# Designing a minibinder for an SRPBCC family protein

The target is an SRPBCC family protein from an Actinomycetes bacterium.

Target sequence: MPTYECVDEMTIDGTAAECFASLADEVAGRSAWWVPFVVMRPKDEGPAGERNDLVERLASPEGTTDRYWSTARMSIRVTGVEADRRVVLKEEGGDFRGFEEWTFEPLDDDRTLVRVHWLSEPHGLMRLVAPFSRVVEDHSFIVREGLRGMGHYVAERRRRHRSDGGPGAADRPRG

Starting binder sequence: MSEEERKAIEKFEEANRKLNEAFAKLKEAQEKGESEEALQALLNELQKADEELRKRIEEIEEARS

All structures and binding outcomes here are computed predictions, and none has been measured at the bench.

## Contacts along both binder helices

Is L19→V/L53→T a gain, a loss or a wash? A wash, by prediction, compared with the parent, the best design so far and here the starting sequence. Binder L19, on helix 1, rests against target T71, while binder L53, on helix 2, only grazes target S70. Both replacements are smaller, but the mutant cannot be placed reliably on the target, so their contacts are unknown. The parent stays.

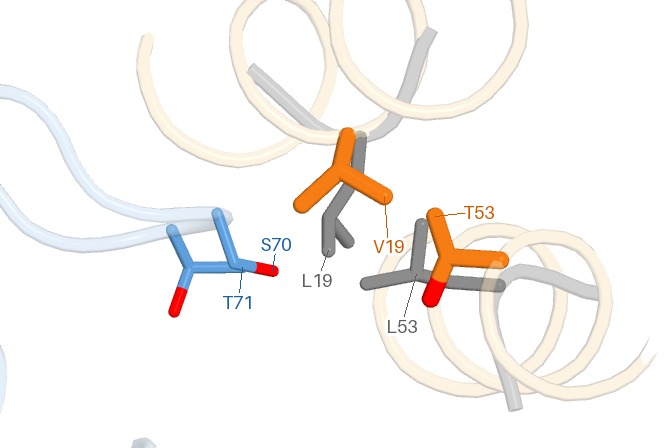
L19→V/L53→T near target S70 and T71, with old side chains in gray, new ones in orange and target residues in blue. Only one of the repeated predictions is pictured each time, with dashes for its possible hydrogen bonds; the text follows the consensus of the predictions, so the two can differ.

After I9→M, does binding go down? No, it is predicted to stay level. Binder I9, on helix 1, lies against target P36, and the longer, more flexible methionine also reaches target F37. Elsewhere, binder Q30 meets target L125, while binder I60 loses target F37. These gains and losses may offset each other, and I9 is kept.

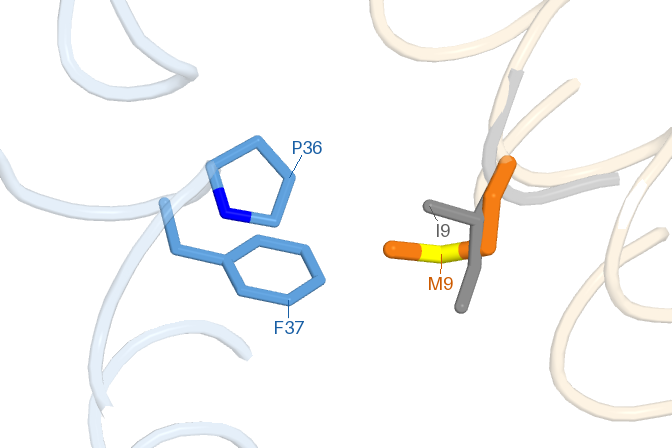
I9→M beside target P36 and F37.

Does Q47→W tend to improve or spoil binding? It tends to spoil it in the prediction. Binder Q47, on helix 2, sits against target F132. An aromatic partner for phenylalanine is chemically plausible, but the mutant has no dependable modelled position. The large indole may be hard to fit here, although there are no new contacts to confirm that. The parent keeps Q47.

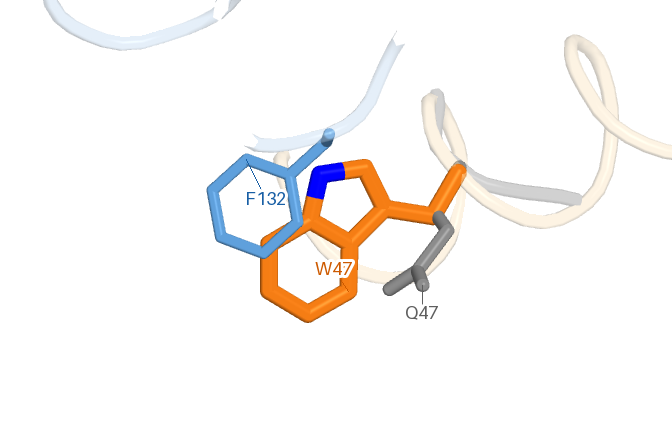
Q47→W near target F132, with the mutant laid onto the parent's pose.

Is the I9→S mutant a stronger binder? No, it is predicted to be weaker. Isoleucine offers a nonpolar surface to the ring of target P36, whereas serine is short and polar, and the mutant's placement is uncertain. Since methionine is tolerated, a reasonable inference is that binder position 9 needs some hydrophobic bulk. I9 stays.

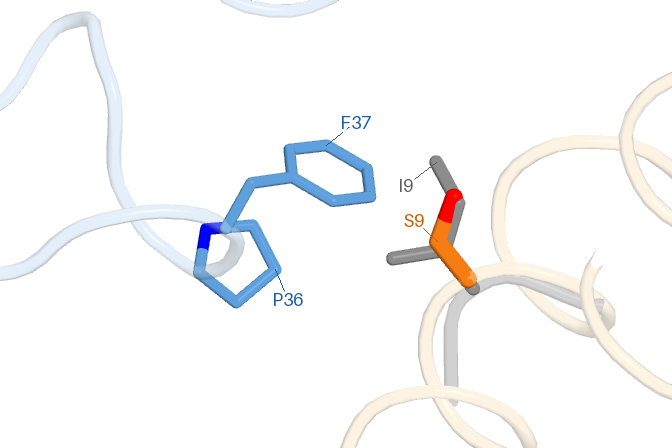
I9→S near target P36 and F37, with the mutant laid onto the parent's pose.

Does F23→Y/I57→R represent an improvement? Yes, predicted binding improves. On helix 1, binder Y23 keeps phenylalanine's contacts with target L125, M126 and V129, reaches target T71 and forms a hydrogen bond to target D95. On helix 2, binder R57 lies against target F141, as isoleucine does, and adds packing and a salt bridge with target D138.

Each mutation preserves a nonpolar contact while adding a polar partner, so either or both could explain the gain. This mutant becomes the parent.

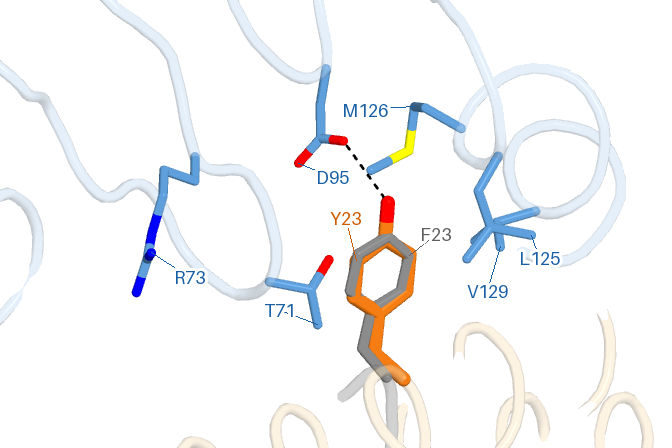
F23→Y among target T71, R73, D95, L125, M126 and V129.

A quick check on N20→Y: gain, loss or wash? The prediction is a wash. Binder N20, on helix 1, only brushes target S70 and T71, and tyrosine does no more despite its size. The ring seems to find no additional surface to cover, and the parent keeps N20.

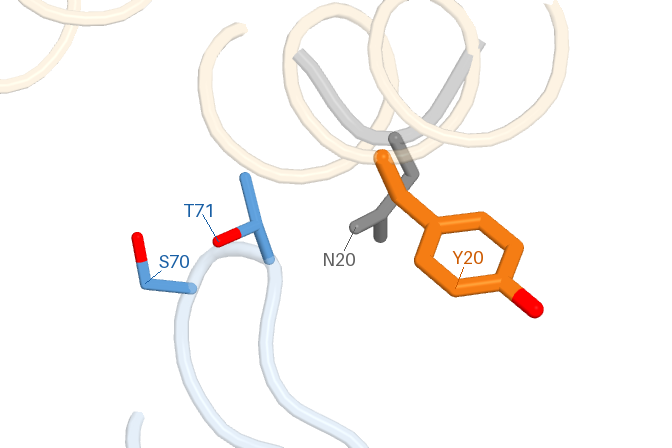
N20→Y beside target S70 and T71.

Does binding drop after L43→V? Yes, it is predicted to drop. Binder L43, on helix 2, touches target L128 and F132, but the shorter valine reaches only F132. Binder R57 picks up a contact with target E137, apparently without making up the difference. Leucine's reach across this hydrophobic patch probably matters, and L43 stays.

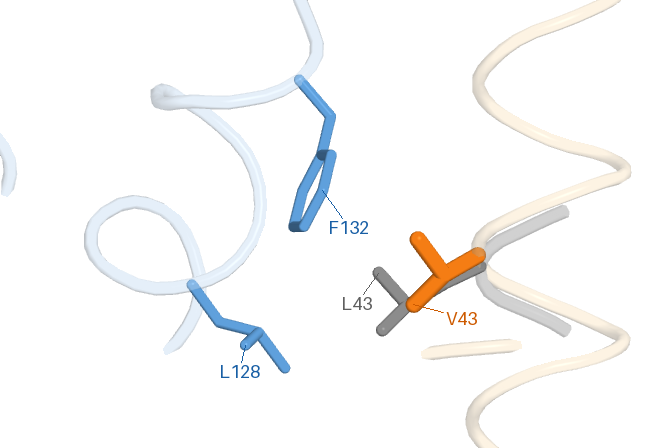
L43→V beside target L128 and F132.

Would R64→L improve binding or spoil it? It is predicted to spoil it badly. Binder R64, at the end of helix 2, forms a salt bridge with target E145 and lies against target R148 despite their shared positive charge. Leucine removes that repulsion but cannot pair with the glutamate, and the mutant has no reliable bound arrangement. The salt bridge seems to be worth more than the repulsion costs. R64 is retained.

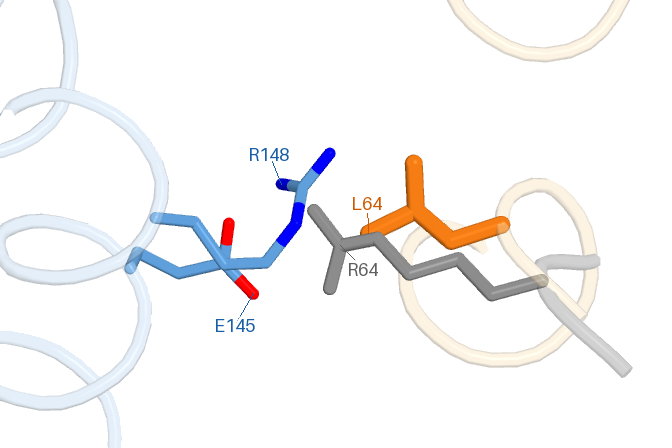
R64→L beside target E145 and R148.

## The surfaces around target S70 and T71

Does the Y23→W mutant bind more strongly? No, its predicted binding is weaker. Tryptophan at this helix 1 position still touches target T71, L125, M126 and V129, but the hydrogen bond to target D95 disappears. Binder N16 also loses contact with target S70. This suggests that a larger ring cannot stand in for a well-placed hydroxyl, and Y23 stays.

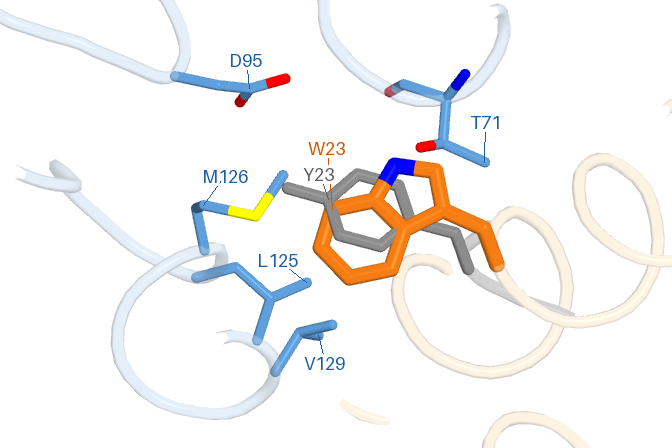
Y23→W among target T71, D95, L125, M126 and V129.

Is F12→Y an improvement on the parent? Yes, a predicted improvement. Binder F12, on helix 1, rests on target F37, and tyrosine extends that contact to target F141. Binder L43 also gains a contact with target V129. No hydrogen bond appears for the new hydroxyl in this mutant, so fuller packing is the likelier explanation. Y12 is carried forward.

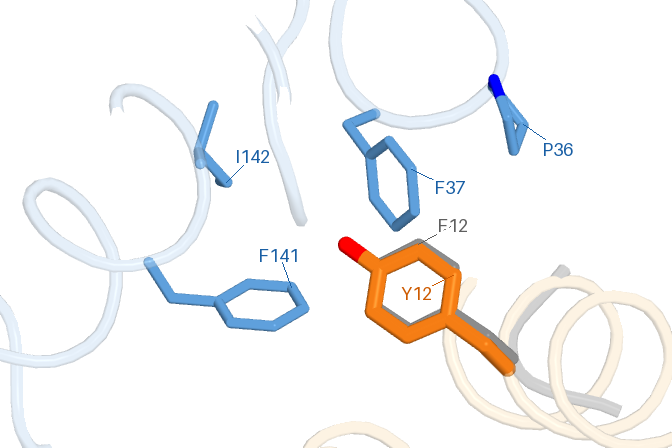
F12→Y among target P36, F37, F141 and I142.

Gain, loss or wash for D50→Y? A gain in predicted binding. Binder D50, on helix 2, touches target S133 but holds its negative charge close to target D138. Tyrosine removes that charge, lies against target T71, V129, F132 and S133, and hydrogen bonds to the backbone of T71.

Other contacts shift too. Binder Y12 now touches and hydrogen bonds to target S70, and binder R57 bonds to the backbone of target E137. Binder Y23, L43 and R57 lose their packing against target T71, V129 and D138, respectively. Relief of repulsion and a better filled interface may both contribute, and this mutant becomes the parent.

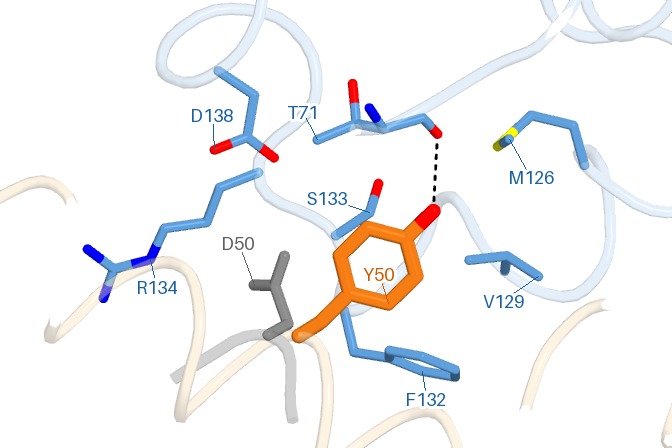
D50→Y among target T71, M126, V129, F132, S133, R134 and D138.

## The target's V129 to R148 stretch and the P36 and S70 loops

With S2→T/Q47→I, does binding go down? No, it is predicted to go up instead. Binder position 2 lies in a loop and has no lasting contact with the target as either residue. On helix 2, binder I47 takes over glutamine's contact with target F132. Binder Y50 meanwhile loses that same phenylalanine and its hydrogen bond to the target's T71 backbone.

A compact hydrophobic side chain may suit F132 better than polar glutamine or bulky tryptophan, but neither mutation is tested alone. Both pass into the new parent.

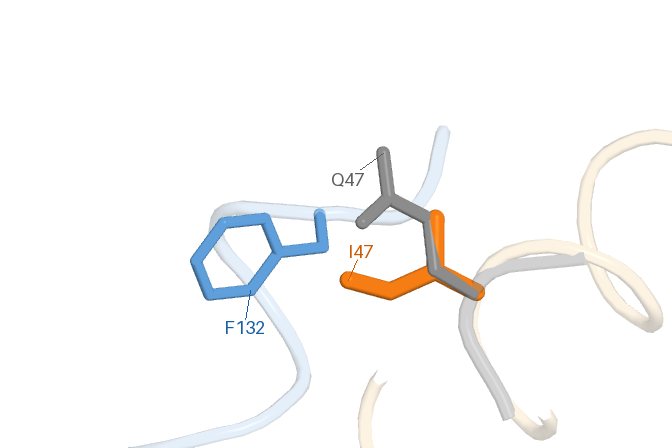
Q47→I beside target F132.

Does I9→W/R57→K tend to help or harm binding? It is predicted to harm it greatly. On helix 1, binder W9 trades isoleucine's contact with target P36 for target F37, F141 and E145. On helix 2, binder K57 keeps arginine's contact with target F141 and salt bridge to target D138, but lets go of target E137.

Binder Y12 also loses its packing and hydrogen bond with target S70, and binder Y23 loses a hydrogen bond to the target's M126 backbone. The indole may displace helix 1, and lysine may span the acidic pair less well, but the effects cannot be separated. Neither mutation is kept.

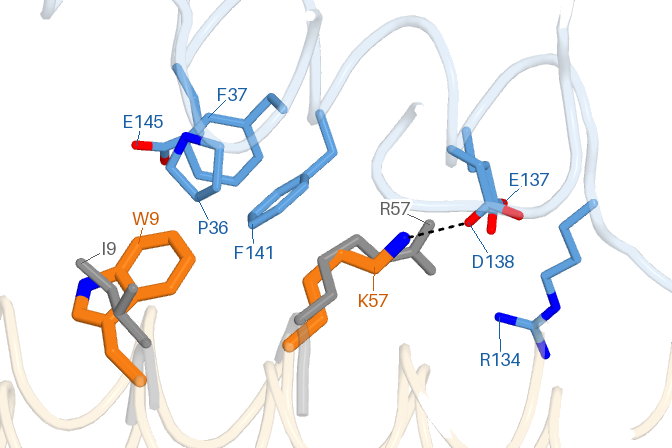
I9→W/R57→K with target P36, F37, R134, E137, D138, F141 and E145.

Is N16→M a stronger binder? No, it is expected to bind about as well as the parent. Binder N16, on helix 1, sits against target S70, and methionine does the same without finding another partner. A small polar serine probably offers little to a longer hydrophobic chain. N16 stays.

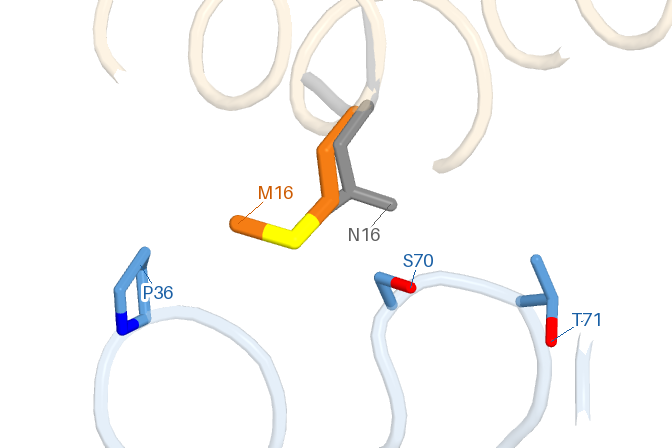
N16→M near target P36, S70 and T71.

Does R64→N represent an improvement? No, the prediction is a regression. At the end of helix 2, binder N64 still touches target R148 and hydrogen bonds to both it and target E145, but the salt bridge is gone. The loss is milder than with leucine, which suggests that neutral polar contacts replace only part of what the charge pair provides. The parent keeps R64.

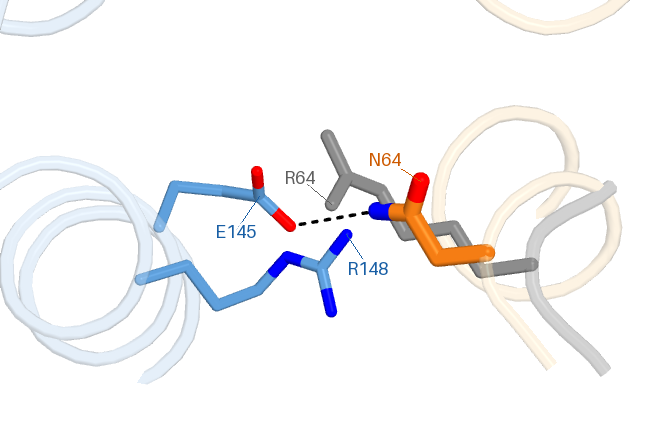
R64→N beside target E145 and R148.

Does L46→Y come out as a gain, a loss or a wash? A computed gain. Leucine and tyrosine at this helix 2 position both rest on target V129, so the local contact does not explain the result. Elsewhere, binder Y23 gains packing against target D95, while binder Y50 leaves V129 and hydrogen bonds to target D138 and the backbone of target R134. The larger ring may act indirectly by repositioning its neighbors. Y46 joins the parent.

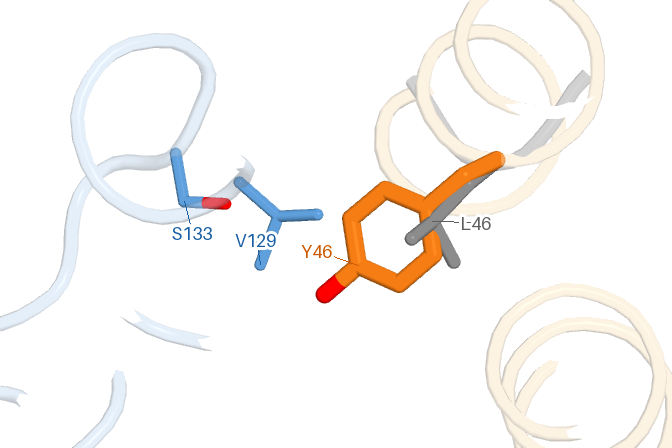
L46→Y beside target V129 and S133.

Does binding fall after E13→K/R54→V? No, it is predicted to hold level. Binder position 13, on helix 1, touches target P36 as either glutamate or lysine, so that contact seems indifferent to charge. On helix 2, binder R54 sits near the like charge of target R134, which valine only skims. Removing that repulsion brings no clear benefit in this pairing, though the mutations could mask each other. The parent is unchanged.

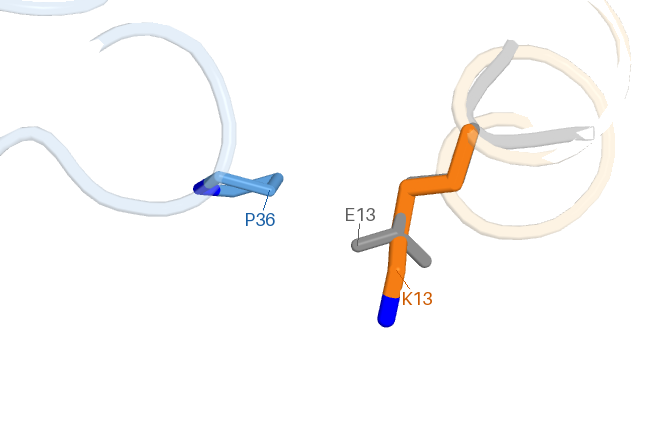
E13→K beside target P36.

## The whole interface

The best design carries S2→T/F12→Y/F23→Y/L46→Y/Q47→I/D50→Y/I57→R. Its predicted binding is far better than that of the starting design, and its interface is modelled with confidence.

Final binder sequence: MTEEERKAIEKYEEANRKLNEAYAKLKEAQEKGESEEALQALLNEYIKAYEELRKRREEIEEARS

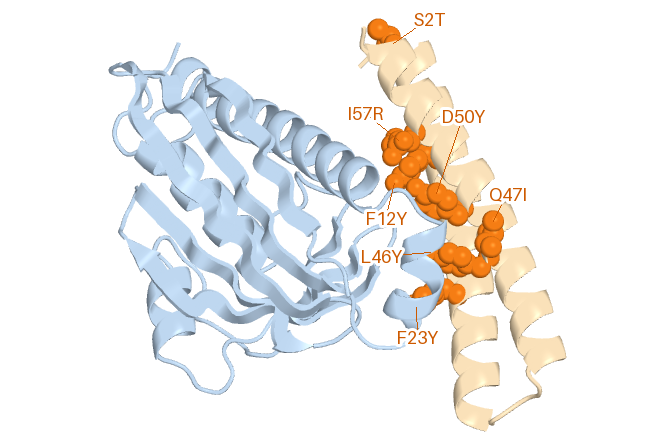
The final complex, with the target in pale blue, the binder in pale orange and side chains that differ from the start as orange spheres.

On binder helix 1, the predictions favor tyrosines that combine ring packing with hydrogen bonding. Y12 covers target F37 and F141 and bonds to target S70, while Y23 covers target L125, M126 and V129 and bonds to target D95. Binder position 9 suits a medium hydrophobic residue, isoleucine or methionine, against target P36.

On binder helix 2, they favor L43 and I47 against target F132, Y46 against target V129, and tyrosine over aspartate at position 50, near target D138. Farther along, charges pair up: binder R57 with target E137 and D138, binder E61 with target R144, and binder R64 with target E145. Support for I47 and R57 comes from paired mutations, and E61 is never varied.

The predictions argue against serine at binder position 9, valine at 43, tryptophan at 23 or 47, and asparagine at 64, and most strongly against R64→L and the I9→W/R57→K pair. Overall, they favor side chains that keep the target's hydrophobic patches covered while offering a hydroxyl or a positive charge to the acidic residues beside them.